# Side-chain requirements of a nanobody against the MPN domain of VS_0182

The target was the MPN domain of the UPF0758 protein VS_0182 from Vibrio atlanticus: ALTSPSHTKLYLSSILRDRQREAFYILFLDNQNRVIKDEVMFEGTIDAASVYPREVVKRALHHNAAALILAHNHPSGVAEPSQADRRITRRLTDALALVDIRILDHFVVGDGEVISFAERGWI

The starting binder was a 117-residue nanobody (VHH): EVQLVESGGGLVQPGGSLTLSCAASGFTVSSRIMAWYRQAPGKKRELVAYILSSGSTDYMKSVKGRFTISRDNAKNSVYLQMNSLRAEDTAVYYCAAFDPALRILYWGQGTLVTVSS

Folding the sequences together gives this model.
């Protein structure tokens, strides 16, 4: 079997590509990195005013998550992350680190392309 | 060793039903994202349905309401119930298991579903 971010990209693209609004999607993982729950946490423009770290922390603790994988789509089809995307990812990383929960990656899903923050060196 | 073995494919008339089965070994189906994909001749392989560890499911738009993915943890198996089959559902159907931590996607050999009169 081939191990790569491309397998995660195929899965996430299948879930997020055709949505008409931006959706902020989270996979919650346990300490063995099994996916124990997924949720669309927020819908609409993804920025600091619409994505609430305290809500993400609450849900992560509720599920007893040890790690998260974040994703959201750009309905425009352009996968390039915005400055707002990068700022909210840093905020979430910092907030979750305080409760010992790692963010493993953040994927941005466009039309035919998925960009990984980890591959860009931003995480 | 991880293995996924699909079964239940065959020839069926439009409007008919089939149940596909996927028997897994080497891992527990509840510990992975389990999915069905399909590939029609000349087309790219596409996601049909998936089921998460939580039991949450979702479906491709064209099959929603007609197909149901389910999981039997005791038998370590995943199923796809296909109702109201159409010619466009003709494809090889693949069971897939995704492990995001290891970034591994496992595939079965596939089972052929042919919908024709």
């Amino acid at each position: 079997a081939l191990t790569s971010p491309s397998h995660t990209k195929l899965y996430l693209s299948s879930i997020l590509r055709d949505r008409q609004r931006e959706a902020f999607y989270i996979l919650f993982l346990d300490n063995q990195n099994r996916v124990i729950k997924d949720e669309v946490m927020f819908e609409g423009t993804i920025d600091a005013a619409s994505v609430y770290p305290r809500e993400v922390v609450k849900r992560a603790l509720h599920h007893n998550a040890a790690a998260l994988i974040l994703a959201h789509n750009h309905p425009s089809g352009v996968a390039e992350p915005s400055q707002a995307d990068r700022r909210i990812t840093r905020r979430l990383t910092d907030a979750l680190a305080l409760v010992d929960i790692r963010i493993l990656d953040h994927f941005v899903v466009g039309d035919g392309e998925v960009i990984s923050f980890a591959e860009r060196g931003w995480i | 060793e991880v293995q996924l073995v699909e079964s239940g494919g065959g020839l069926v008339q439009p409007g008919g039903s089939l149940t596909l089965s996927c028997a897994a070994s080497g891992f527990t189906v509840s510990s992975r994202i389990m999915a069905w994909y399909r590939q029609a001749p000349g087309k790219k392989r596409e996601l049909v349905a998936y089921i998460l560890s939580s039991g949450s499911t979702d479906y491709m738009k064209s099959v929603k309401g007609r197909f149901t993915i389910s999981r039997d943890n005791a038998k370590n198996s995943v199923y796809l119930q296909m109702n109201s089959l159409r010619a466009e559902d003709t494809a090889v159907y693949y069971c897939a298991a995704f492990d995001p931590a290891l970034r591994i996607l496992y595939w079965g050999q596939g089972t052929l579903v042919t919908v024709s009169s």

The site combined a target helix bearing His7, Thr8, Leu10 and Tyr11 with a loop and strand running from Asn33 to Asp38. Numbering is sequential along each chain and follows no antibody scheme. All structures and outcomes described here were computed, and none was measured. Each mutant was made from the best design so far, called the parent.

## Contacts of the three CDRs

Ile33Trp loosened the binder's predicted hold relative to the parent. The CDR1 isoleucine had rested against target Tyr11 and Val35, and the mutant could not be placed reliably. An indole was probably too large for this hydrophobic space.

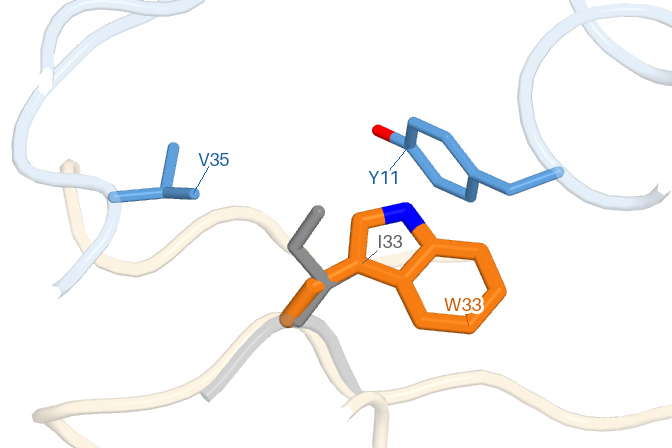
Ile33Trp is laid onto the parent's pose, with the old side chain gray, the new one orange, and target Tyr11 and Val35 blue. Dashes in these pictures mark polar contacts in a single prediction; the text follows the consensus of the predictions, so the two can differ.

For Leu52Arg, the predicted change in binding was a decrease. The CDR2 leucine had lain against target Asp38. Although arginine can pair with a carboxylate, no dependable complex emerged, suggesting that opposite charge could not replace the leucine's fit.

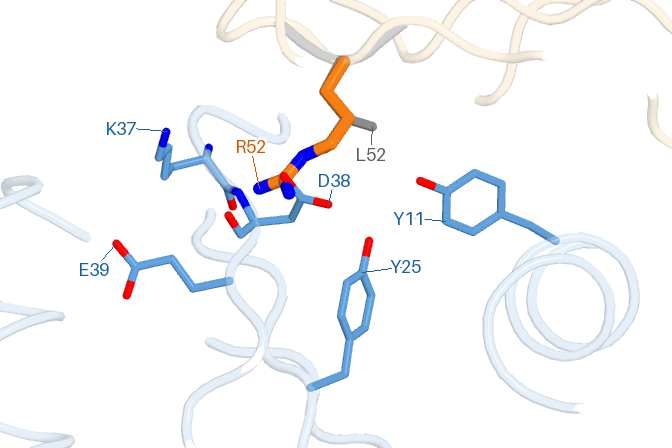
Leu52Arg is overlaid on the parent's pose near target Tyr25, Lys37 and Asp38.

When Arg103Met was introduced into CDR3, modelled binding declined. Arginine had touched target Pro5 and shared a backbone hydrogen bond with target Ser4. Methionine has the same backbone, so these contacts did not readily explain why its binding mode became uncertain.

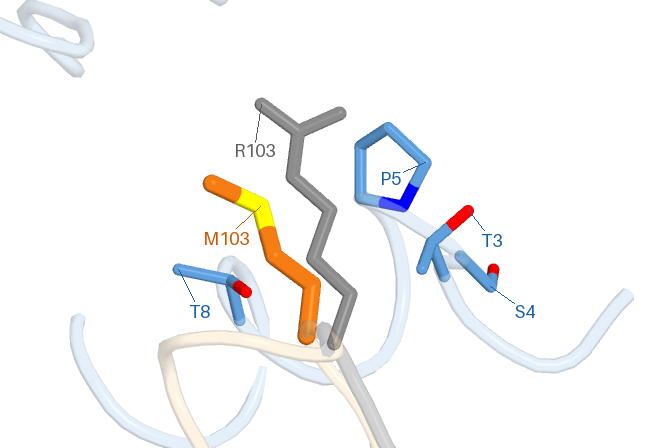
Arg103Met is shown with target Thr3, Ser4, Pro5 and Thr8.

In the Tyr50Arg mutant, the predicted association was weaker than in the parent. The CDR2 ring had covered target Tyr11 and Ile15, whereas arginine gave no trustworthy arrangement. A flexible, charged chain presumably suited this largely nonpolar patch less well.

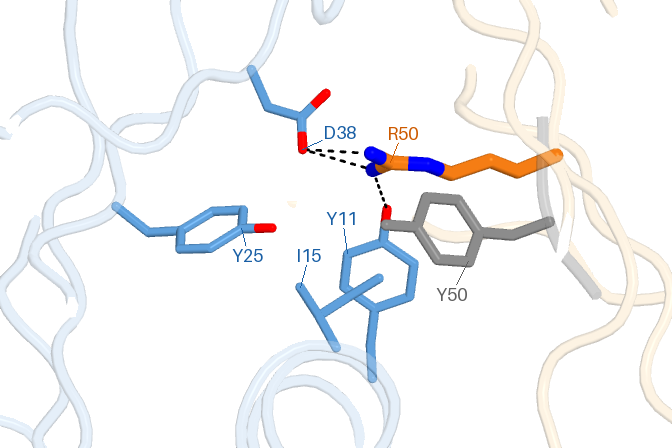
Tyr50Arg appears beside target Tyr11, Ile15, Tyr25 and Asp38.

The Ile33Thr form was predicted to perform worse than the parent. Threonine kept the branching of isoleucine but offered target Tyr11 and Val35 a smaller, more polar surface, which may explain why the complex was poorly defined. The starting design remained the parent.

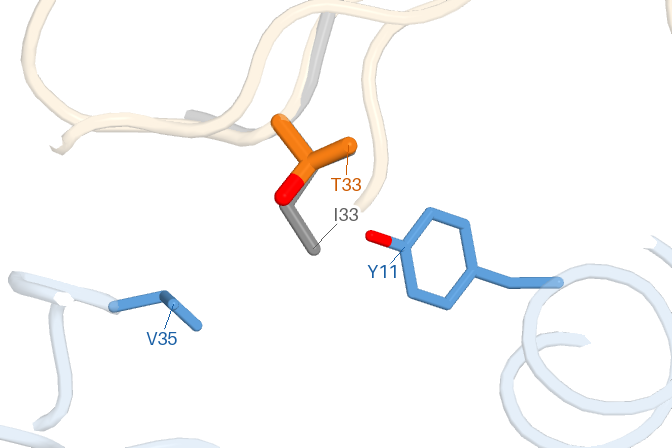
Ile33Thr is superposed on the parent's pose beside target Tyr11 and Val35.

## Along the target's loop and strand

Asp99Asn tightened the predicted hold and was carried forward. The CDR3 aspartate had only grazed target Asn33, whereas asparagine hydrogen-bonded to its backbone. Neighbouring binder Pro100 gained a backbone hydrogen bond to target Thr8 and contacts with target Leu27 and Ile69. Unlike a carboxylate, an amide can donate a hydrogen bond, which plausibly helped seat the loop.

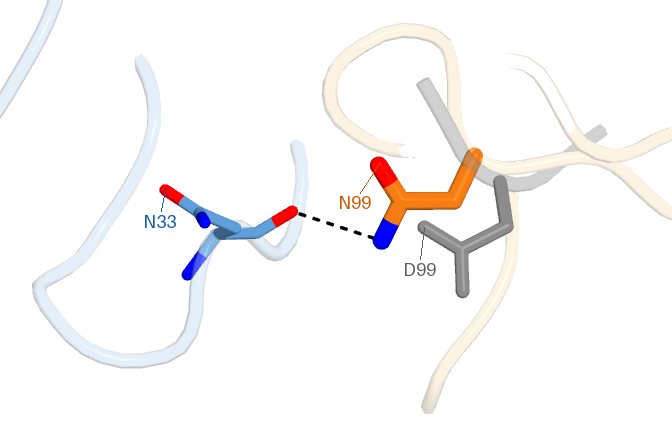
Asp99Asn is shown next to target Asn33.

The computed effect of Ile33Val was a large decrease in binding, and no reliable pose remained. Valine is hydrophobic but one carbon short of the isoleucine that had reached target Tyr11 and Val35. Together with the tryptophan and threonine swaps, this implied a narrow requirement for size and shape.

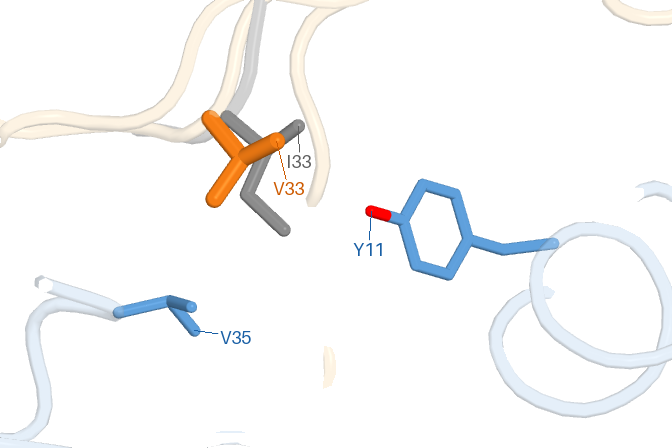
Ile33Val is laid onto the parent's pose with target Tyr11 and Val35.

When Leu52Trp was introduced, predicted binding fell sharply. In this parent, leucine had fitted against target Val35, Lys37 and Asp38. The mutant could not be positioned with confidence, perhaps because the rigid ring crowded the strand.

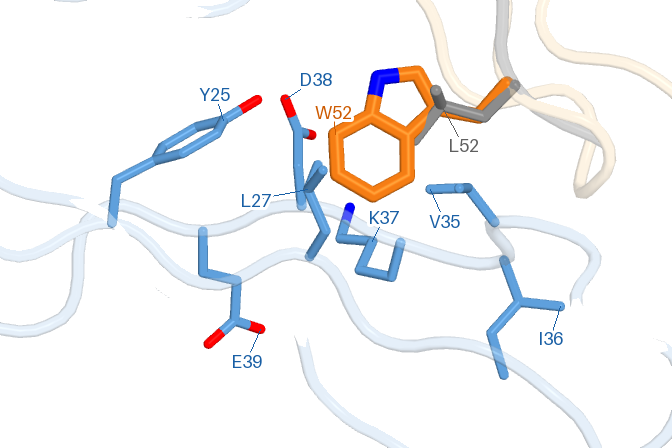
Leu52Trp is overlaid on the parent's pose along target Val35 to Glu39.

In the Asp58Asn/Ile104Ala mutant, the modelled association was stronger, and both swaps were kept. Binder Asp58 had made no lasting contact, but asparagine hydrogen-bonded to target Asp38 and removed a negative charge near it. In CDR3, isoleucine's contact with target Thr3 gave way to alanine's slight touch on target Leu2, and binder Arg103 lost a salt bridge to target Glu119. Neither swap was tested alone, so the gain could not be apportioned.

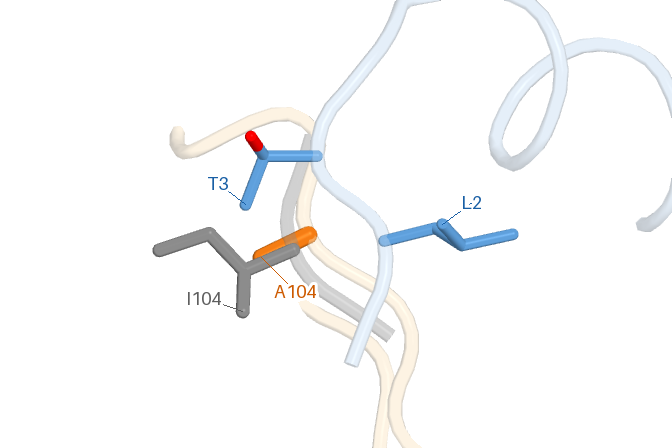
The Ile104Ala swap is shown with target Leu2 and Thr3.

The Leu52Asp/Ser56Ala form was predicted to perform far worse than the parent. Leucine had lain along target Val35, Lys37 and Asp38, while serine had merely brushed that lysine. No convincing complex was obtained. Repulsion from target Asp38 and lost hydrophobic contact were plausible causes, although the alanine may have contributed.

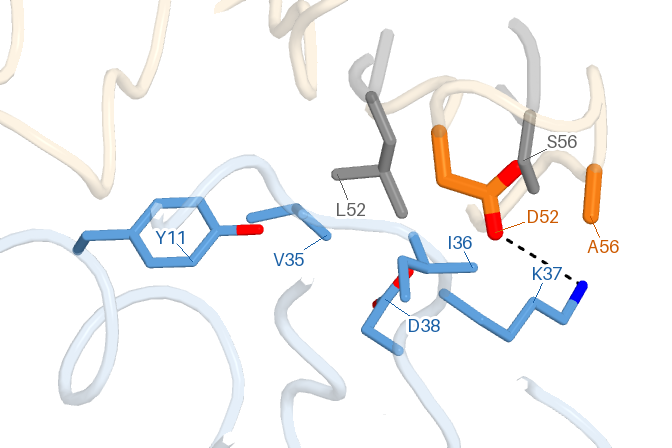
Leu52Asp/Ser56Ala appears with target Tyr11 and Val35 to Asp38.

## The helix face and the neighbouring strand

Leu105Gly made the predicted hold much tighter, and this mutant became the parent. Leucine had pressed against target His7, which glycine scarcely reached. However, the binder's Tyr106 backbone and Trp107 both gained hydrogen bonds to that histidine, and framework Tyr37 met target Leu10. Removing bulk, or adding glycine's backbone freedom, probably let these residues settle against the helix.

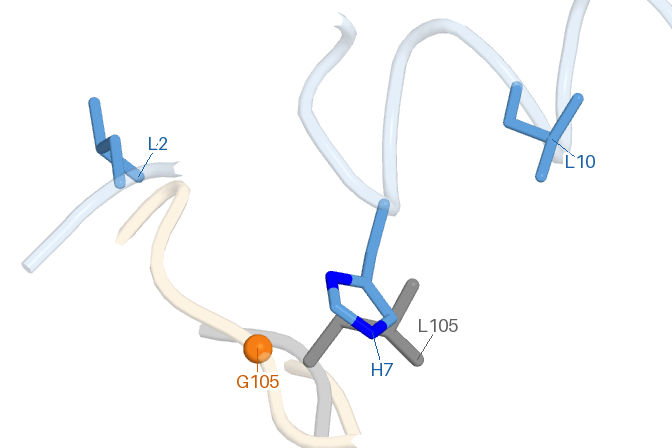
Leu105Gly is shown with target Leu2, His7 and Leu10.

For Phe98Tyr, the computed change in binding was a decrease. Both CDR3 rings contacted target His7, Thr8 and Tyr11, and tyrosine added a hydrogen bond to the threonine. Binder Arg45 also reached target Leu10, but binder Pro100 lost its contact with target Thr8. Accommodating the hydroxyl may have cost more in packing than the new bond returned.

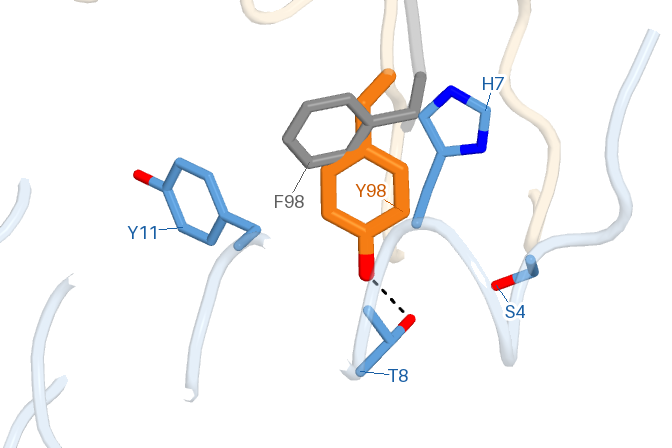
Phe98Tyr appears among target Ser4, His7, Thr8 and Tyr11.

When Leu52Ile was introduced, predicted binding held steady, and the parent was retained. Isoleucine preserved the contacts with target Val35, Ile36 and Lys37 but not with Asp38, which also lost its hydrogen bond to binder Asn58. A medium aliphatic side chain seemed sufficient here, and that bond appeared dispensable.

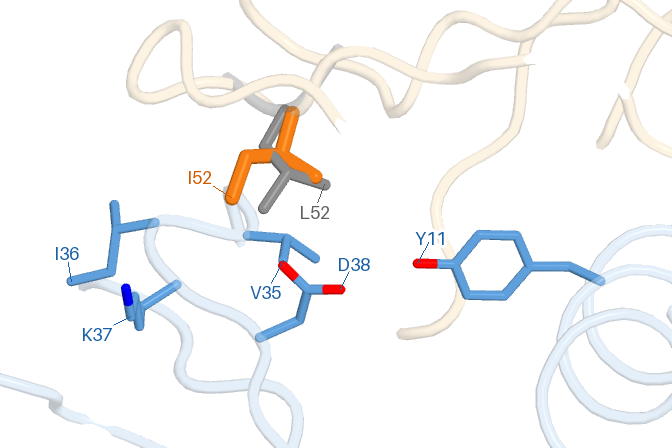
Leu52Ile is shown beside target Tyr11 and Val35 to Asp38.

In the Phe98Ile mutant, the predicted association was weaker. Isoleucine still met target Thr8 and Tyr11 but no longer His7. Binder Asn58 and Asn99 lost their hydrogen bonds and binder Pro100 left target Thr8, although binder Ser31 gained contact with target Arg34. The phenyl ring apparently both spanned the helix surface and supported the surrounding contacts.

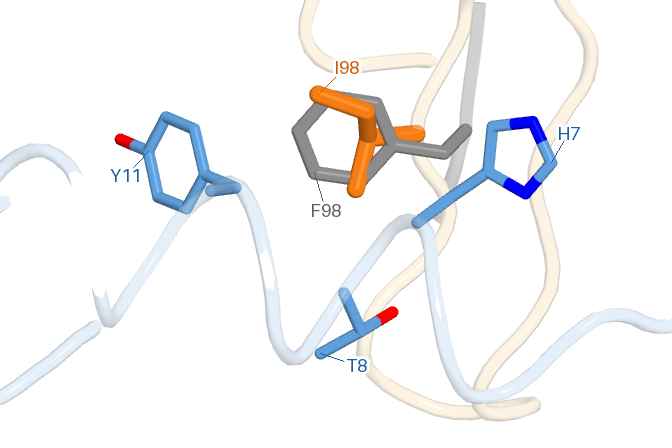
Phe98Ile is drawn with target His7, Thr8 and Tyr11.

## The N-terminal half of CDR3

The Pro100Leu form was predicted to perform far worse than the parent. Proline had nestled among target Thr8, Leu27, Val35 and Ile69, and leucine yielded no credible placement. Hydrophobicity alone seemed insufficient, pointing to a need for proline's compact ring or its restraint on the backbone.

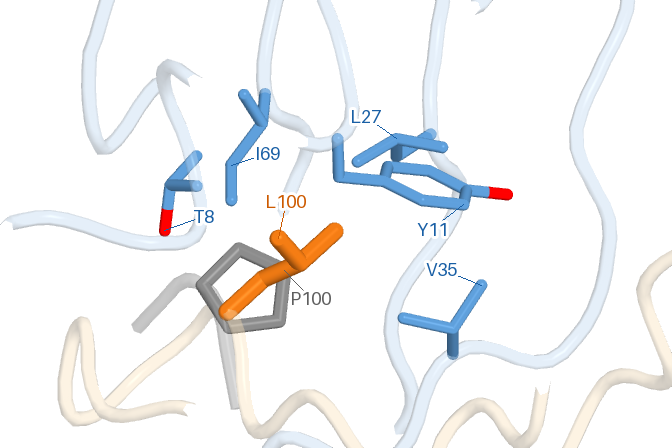
Pro100Leu is shown among target Thr8, Tyr11, Leu27, Val35 and Ile69.

Asn58Pro/Pro100Asn left the predicted hold much looser and the binding geometry unresolved. The first swap removed the amide bonded to target Asp38 and constrained the CDR2 backbone. The second put a polar group where proline had met target Leu27, Val35 and Ile69. Either could have caused the loss.

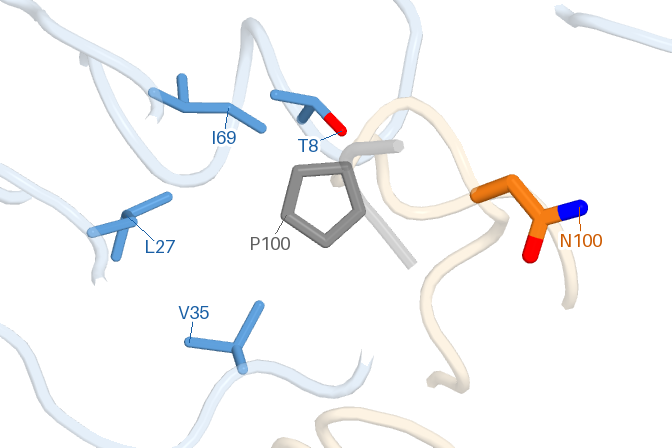
The Pro100Asn swap is laid onto the parent's pose near target Thr8, Leu27, Val35 and Ile69.

The modelled effect of the reversion Asn99Asp was a decrease in binding. The hydrogen bond to the backbone of target Asn33 disappeared, leaving only glancing contacts there and at target Thr8. Binder Tyr37, Phe98 and Pro100 lost contact with target Leu10, Thr8 and Ile69, respectively, although the tyrosine gained a hydrogen bond to target Ser14. This supported the inference that the amide helped position CDR3.

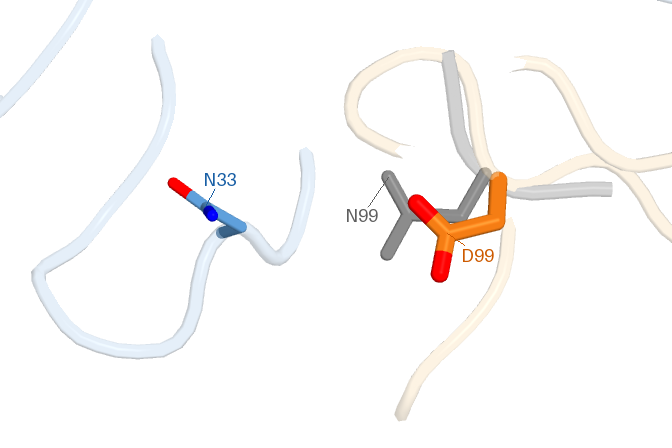
Asn99Asp appears next to target Asn33.

When Ala97Ser was introduced, predicted binding was essentially unchanged, and the swap was not kept. Both side chains only skimmed target His7, so the added hydroxyl presumably had little to engage or disturb.

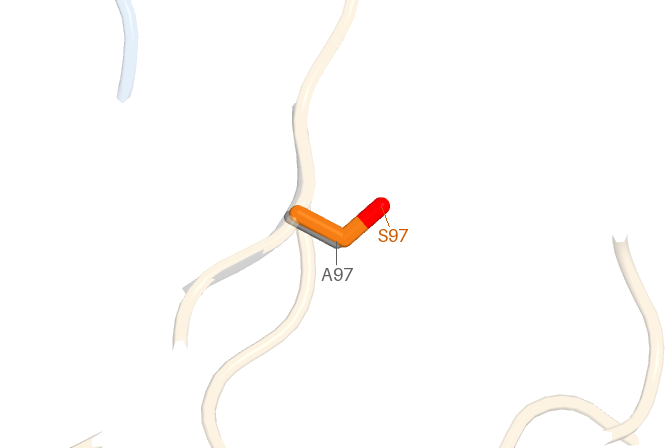
Ala97Ser is shown with no target residue near enough to be drawn.

## The interface as a whole

The best design carried Asp58Asn/Asp99Asn/Ile104Ala/Leu105Gly and was predicted to bind far better than the start, with a confidently modelled interface.

Its sequence was: EVQLVESGGGLVQPGGSLTLSCAASGFTVSSRIMAWYRQAPGKKRELVAYILSSGSTNYMKSVKGRFTISRDNAKNSVYLQMNSLRAEDTAVYYCAAFNPALRAGYWGQGTLVTVSS

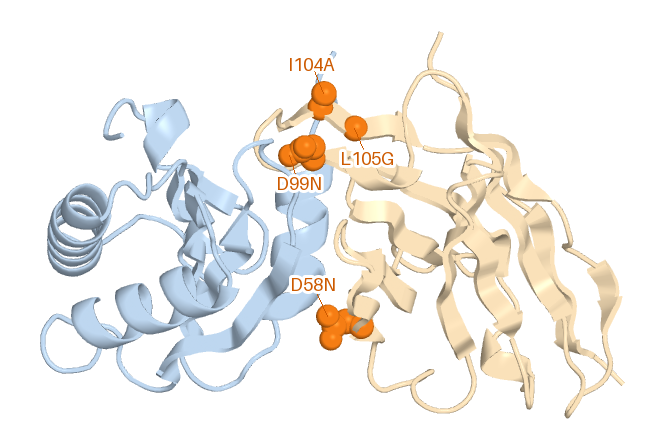
The final complex is shown with the target pale blue, the binder pale orange, and side chains that differ from the start as orange spheres.

The predictions favored a closely fitted hydrophobic centre. Binder Ile33 lay on target Tyr11 and Val35, binder Tyr50 on target Tyr11 and Ile15, binder Phe98 along the helix, and binder Pro100 against target Leu27, Val35 and Ile69. At binder position 52, either leucine or isoleucine suited the target strand.

Around this centre, they favored asparagine at binder position 99 to bond with the target backbone, and glycine at 105, which appeared to give binder Tyr106 and Trp107 access to target His7. In the binder, Asn58 and Ala104 were favored as a pair, position 97 accepted alanine or serine, and Arg103, finally paired with target Asp105, was preferred to methionine.

The changes to avoid, according to the predictions, were enlarging or shrinking binder Ile33, placing charge or a bulky ring at position 52, putting arginine at 50 or aspartate at 99, adding a hydroxyl to Phe98 or removing its ring, and replacing Pro100.